User: The target is a nucleotidyltransferase domain-containing protein from Nitrospirota, possibly just one domain of it: MKTASSPTYYLNYNEQKALGVIIRKVSSLYPMINKIILYGSKARGDFTEESDLDILFIADYPVARAEKFGIYDIIYEFQTEHDVVISAVFSTVSDFHEAVRPVLRQIHLEGLTLWSRE

The starting design is a 74-residue minibinder: MEGLTDEELEALYMKLLRKAEEALEKGDNASVEKYKKQIKLIQMYYDDFVNSPESRKRFRKLQRIYLEILKKYR

In silico complex, binder last:
């Protein structure tokens, strides 16, 4: 049984570094962000060299456009610095729980929690 | 960006990549930052509204081209 699988098991060194810094900055600067989840091929293990990092940000309430823009500023800074491609999706806790979008249903099946607020 | 087809959005991204590369080659930092912001806005739109697997695959290639351009002029 693979009970100790790291959520970053399939991530290369640069991807882990980029996500680490992004998670730290986003969680510090955006208190409404409750949880950060990896999904997609890097969570499943069927990635290619061209695969991006698919990240879900779960928030306590809908993230306003200005706040999303600020989070994308952080993503783009470290995406460039570490030579990684990141795709971001946002959801509220309730929308995620209800799985109101197909992508959220996908994440329920394959998502790996990278970080949670206590 | 509202009302753009996936093809039109991809074409706009490509156009901005070319403009950003030209600005980088000239050392026009103000234009570079302007085009990078516009590319970021397209990414935000794409992440929110475009879910076709085929479109995602093509857009990932554009994002990688973008990073290669930035890396070339690092």

Where do they meet?

Reply: The binder's second and third helices cover a target helix bearing F69, Y72, Y76 and T80, a strand including V85 to A88, and the acidic region from E50 to D54. All structures and binding outcomes here are computed estimates, not measurements.

User: Each step edits the running best. The first combines D47→E, R56→N and R60→Y. Binder D47 hydrogen-bonds to target Y72, S87 and the A88 backbone, while both arginines form salt bridges with target D52 and D54. Does this weaken the interaction?

Reply: Yes, the predicted interaction is far weaker, with no reliable docking. Removing positive charge beside the acidic patch could hurt, as could lengthening residue 47, but this step cannot separate them.

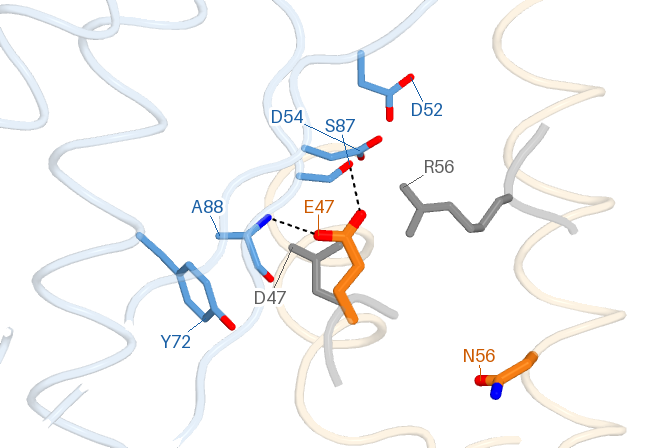
D47→E and R56→N near target D52, D54, Y72, S87 and A88, with old side chains gray, new ones orange and target residues blue. Dashes in these pictures mark polar contacts in a single prediction; some don't hold up in repeat predictions, and the text doesn't count them.

User: Binder R64 hydrogen-bonds to the backbone of target E50 and S51 and rests against V85. Is R64→E something I'd regret ordering?

Reply: Probably; predicted binding gets much worse, and no convincing complex forms. Glutamate cannot donate those hydrogen bonds, and its negative charge is likely unwelcome beside target E50.

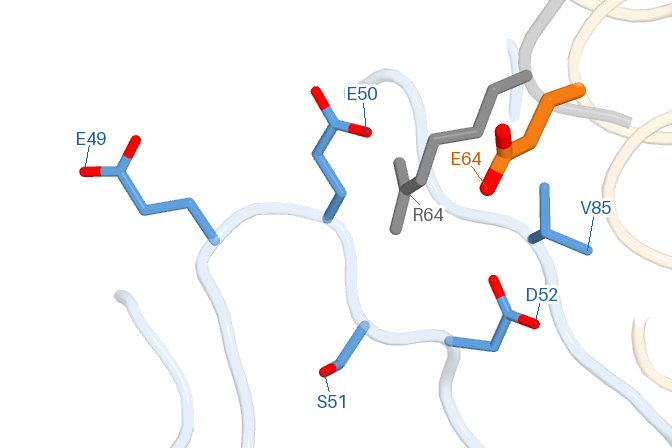
R64→E beside target E50, S51, D52 and V85.

User: Binder Q43 lies against target Y76. Does Q43→K cost us anything?

Reply: No, it gains predicted binding and becomes the running best. Lysine touches both Y72 and Y76 and hydrogen-bonds to the target's I86 backbone, though binder R64 loses its bond to S51. The longer chain probably lets it lie along the rings while reaching the strand.

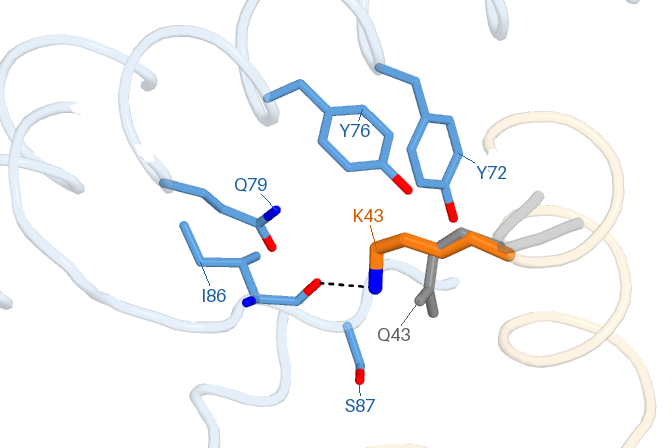
Q43→K among target Y72, Y76 and I86.

User: Binder D47 still bonds to target Y72 and A88, and L67 sits against target Q79 and T80. What do D47→F and L67→M do to the strength of the complex?

Reply: They weaken it greatly in the prediction, leaving no dependable binding mode. I suspect phenylalanine, which is bulky and cannot make aspartate's hydrogen bonds, but methionine may contribute.

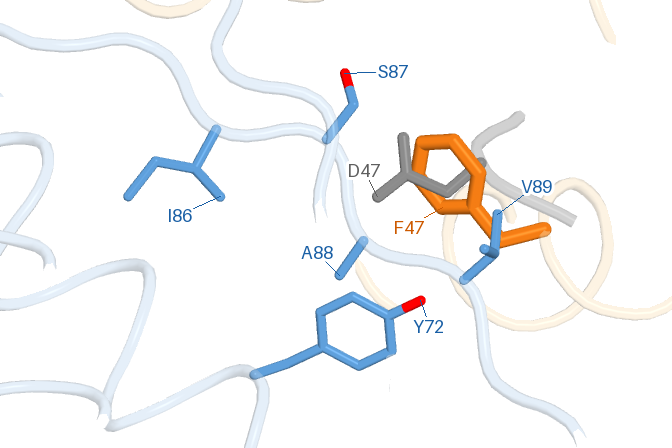
D47→F near target Y72, S87 and A88.

User: Binder K40 touches target F69, Y72 and Y76 and forms a salt bridge with D73. What happens to binding with K40→R?

Reply: Predicted binding deteriorates. Arginine keeps the salt bridge and the tyrosine contacts but loses F69. Its broad, flat tip may fit less well among these rings, despite the matching charge.

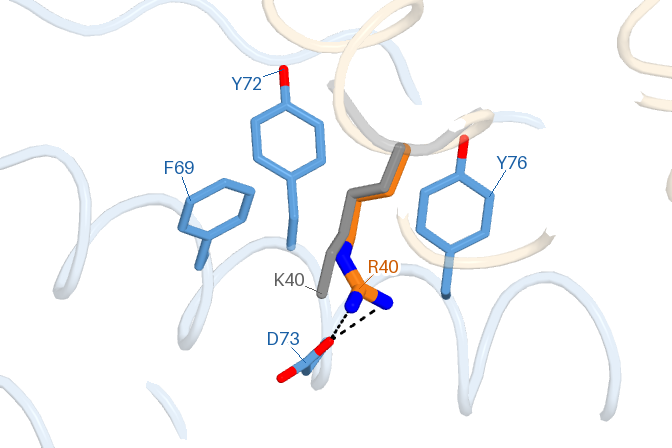
K40→R among target F69, Y72, D73 and Y76.

User: Binder R64 now leans on target V85, and Y66 on target Y76. Do R64→Q and Y66→V weaken the interaction?

Reply: Yes, severely: the prediction finds no trustworthy arrangement. Losing a positive charge near acidic residues and losing an aromatic partner for Y76 are both plausible causes.

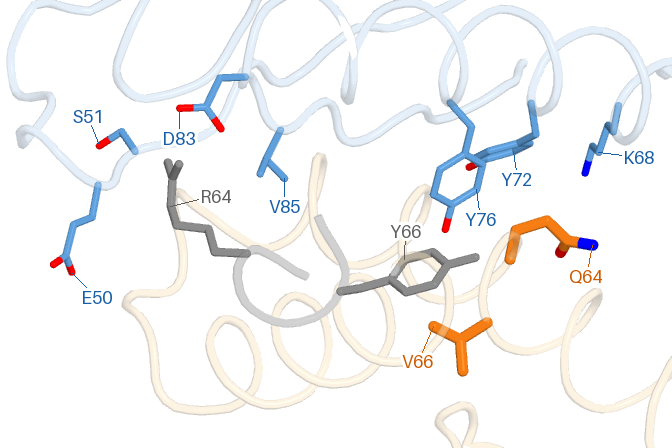
R64→Q and Y66→V, overlaid on the earlier pose, near target E50, Y76, D83 and V85.

User: Binder M44 nestles against target F69 and Y72, near D47 and its bonds to Y72 and A88. Would I regret ordering M44→L with D47→E?

Reply: Probably; modelled binding is far worse, with no settled placement. Branched leucine may fit the rings poorly, but D47→E also appears in the first step, which makes it the common suspect.

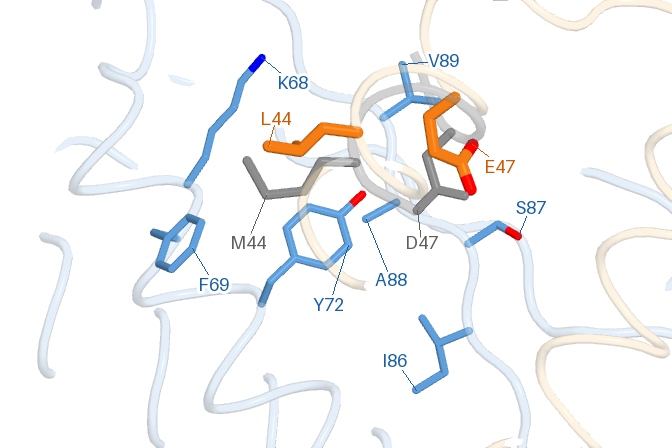
M44→L and D47→E, overlaid on the earlier pose, near target F69, Y72, S87 and A88.

User: Binder K37 touches target F69. Does K37→R cost us anything?

Reply: No cost; predicted binding holds. Arginine also touches F69, so either long side chain seems to serve. Without a gain, the running best keeps lysine.

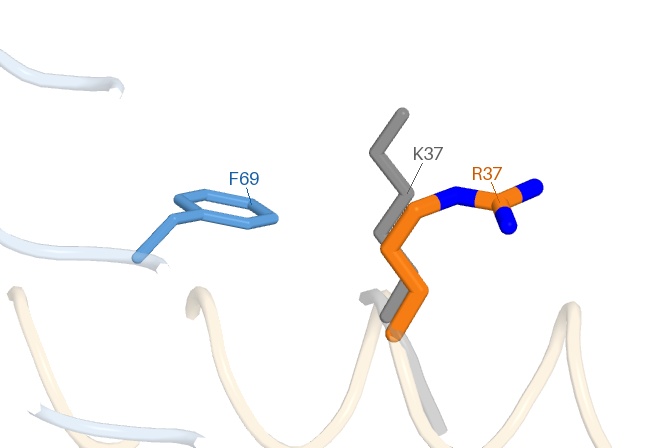
K37→R beside target F69.

User: Binder R56 pairs with target D54 and bonds to S87, Q63 touches V85, and L67 meets Q79 and T80. What do R56→K, Q63→V and L67→I do to the complex's strength?

Reply: Nothing notable in the prediction, so none is kept. Lysine retains D54 but not S87, valine and isoleucine keep their predecessors' partners, and binder K43 slips off target Y72. Largely preserved charge and packing may explain the tie.

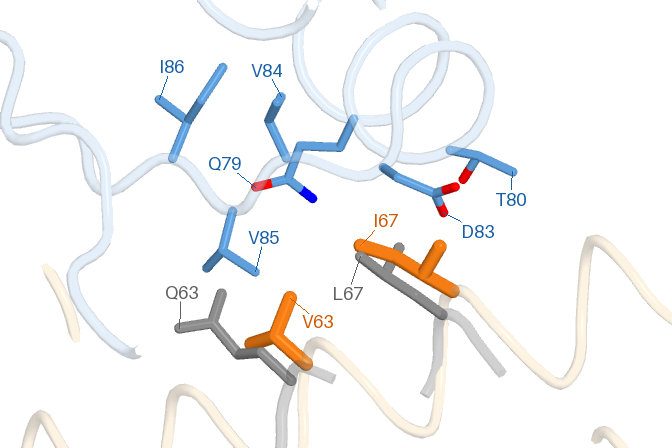
L67→I and Q63→V near target Q79, T80 and V85.

User: Binder Y66 rests on target Y76. What happens to binding with Y66→I alone?

Reply: It is predicted to deteriorate sharply, with no credible docking. Together with the earlier valine, this suggests that a short, branched side chain cannot replace the ring's reach and broad surface.

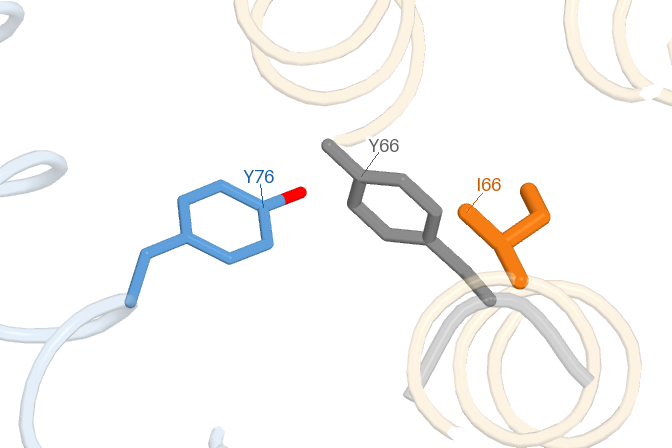
Y66→I, overlaid on the earlier pose, beside target Y76.

User: Binder D47 bonds to target Y72 and the A88 backbone and touches S87. Does D47→E by itself weaken the interaction?

Reply: Yes, drastically, and no well-defined complex is predicted. The charge is unchanged, so the extra carbon probably pushes the carboxylate out of position. This edit could alone account for both earlier losses that include it.

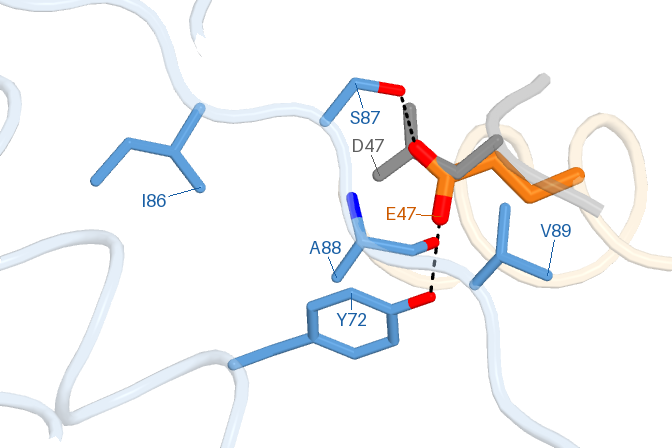
D47→E near target Y72, S87 and A88.

User: Binder I65 has no steady target contact, L67 meets target Q79 and T80, and L70 only grazes T80. Would I regret ordering I65→E, L67→I and L70→V?

Reply: No, predicted binding improves greatly, and all three join the running best. E65 stays off the target, I67 keeps the same partners, and V70 settles against T80. Binder Y13 and Q63 also gain hydrogen bonds to target Y76. The more compact side chains may let the helix seat closer, though no single edit can take the credit.

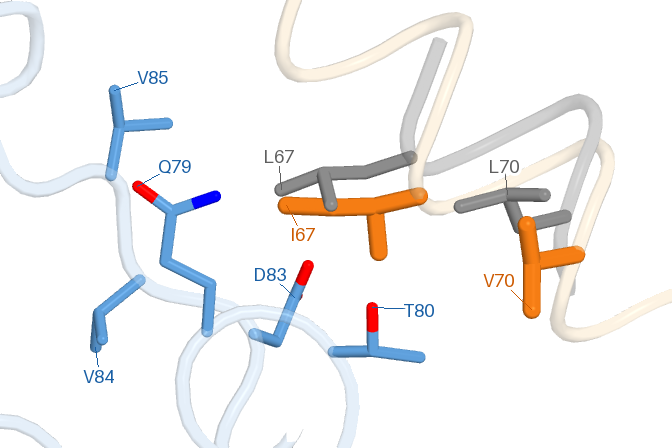
L67→I and L70→V near target Q79 and T80.

User: Binder D47 retains its bonds to target Y72 and A88. Does D47→R cost us anything?

Reply: Yes, predicted binding is largely lost, with no reliable placement. Although target D52 and D54 are nearby, a long, positive side chain apparently cannot stand in for a short hydrogen-bond acceptor.

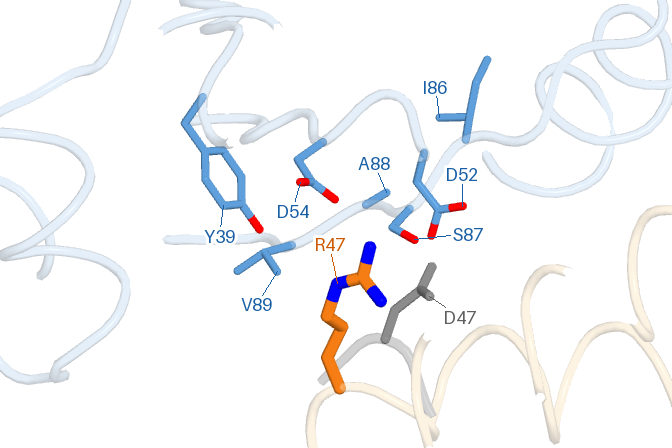
D47→R, overlaid on the earlier pose, near target D52, D54, S87 and A88.

User: Binder F49 makes no lasting target contact, and R56 now just brushes target D52, D54 and S87. What do F49→V and R56→K do to the complex's strength?

Reply: They strengthen it in the prediction, and both enter the running best. Neither new residue touches the target consistently, and binder D48 loses its salt bridge to target K68, so the contacts don't explain the gain.

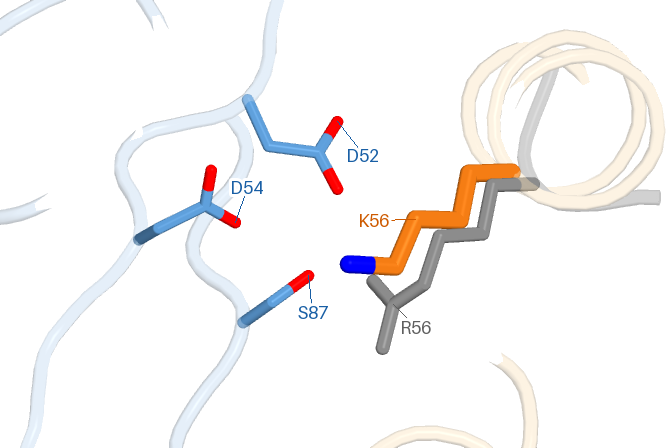
R56→K near target D52, D54 and S87.

User: Binder K40 touches target F69 and Y76 and pairs with D73, while Q63 bonds to Y76 and touches V85. What happens to binding with K40→R and Q63→V?

Reply: It is expected to deteriorate. Arginine keeps those partners, this time including F69, so losing that ring cannot be the general explanation at position 40. Valine keeps V85 but cannot hydrogen-bond to Y76, and binder K43 loses target Y72. Either edit could be responsible.

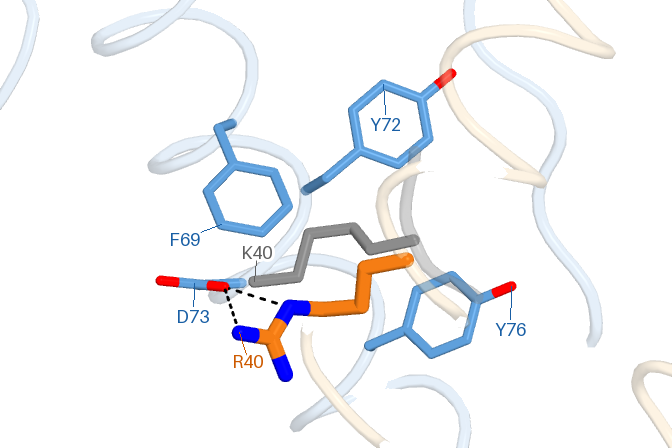
K40→R among target F69, Y72, D73 and Y76.

User: Binder L41 touches target F69, D47 bonds to Y72 and A88, and K56 has no steady partner. Do L41→D, D47→Q and K56→L weaken the interaction?

Reply: Yes, heavily; the prediction yields no convincing complex. Aspartate is a poor partner for the F69 ring, and glutamine shares glutamate's extra length at position 47, but their effects cannot be separated from that of K56→L.

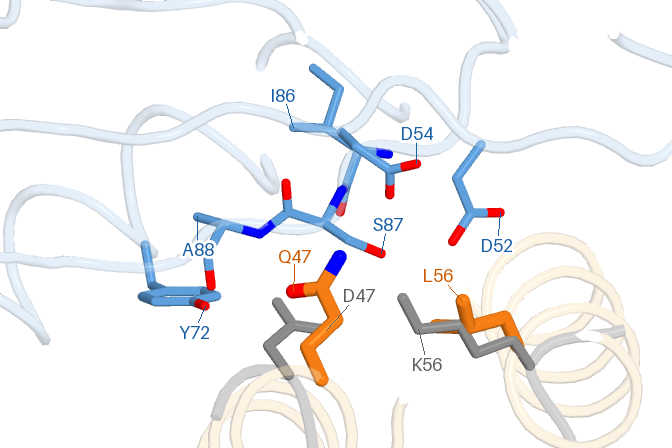
D47→Q and K56→L, overlaid on the earlier pose, near target D52, D54, Y72 and A88.

User: Which design comes out best overall?

Reply: The one carrying Q43→K, F49→V, R56→K, I65→E, L67→I and L70→V, predicted to bind far better than the start: MEGLTDEELEALYMKLLRKAEEALEKGDNASVEKYKKQIKLIKMYYDDVVNSPESKKRFRKLQREYIEIVKKYR

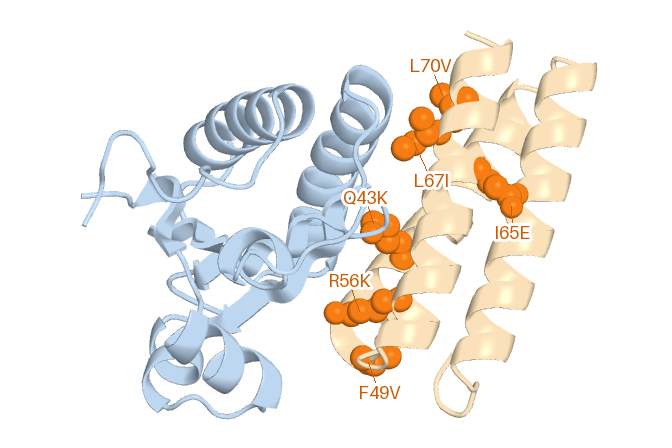
The whole final complex, with the target pale blue, the binder pale orange and side chains that differ from the start as orange spheres.

User: What does this target want from a binder?

Reply: The predictions favor covering the target's aromatic face of F69, Y72 and Y76. Binder L41 and M44 supply hydrophobic contact, K40 pairs with target D73, and K43 runs past the tyrosines to the I86 backbone. Target Y76 also takes the ring of binder Y66 and hydrogen bonds from Y13 and Q63. Position 37 accepts lysine or arginine.

They favor aspartate at binder position 47, bonding to target Y72 and A88, since every variant replacing it fares far worse. Binder R60 and R64 suit the acidic surroundings, ending up paired with target D52 and D83. Compact hydrophobic residues at 67 and 70 fit against target T80, though their benefit appears only together with I65→E.

They argue against longer side chains at 47, glutamate at 64, small branched residues at 66 and arginine at 40. Even an edit that preserves charge can lower predicted binding when its length or shape differs.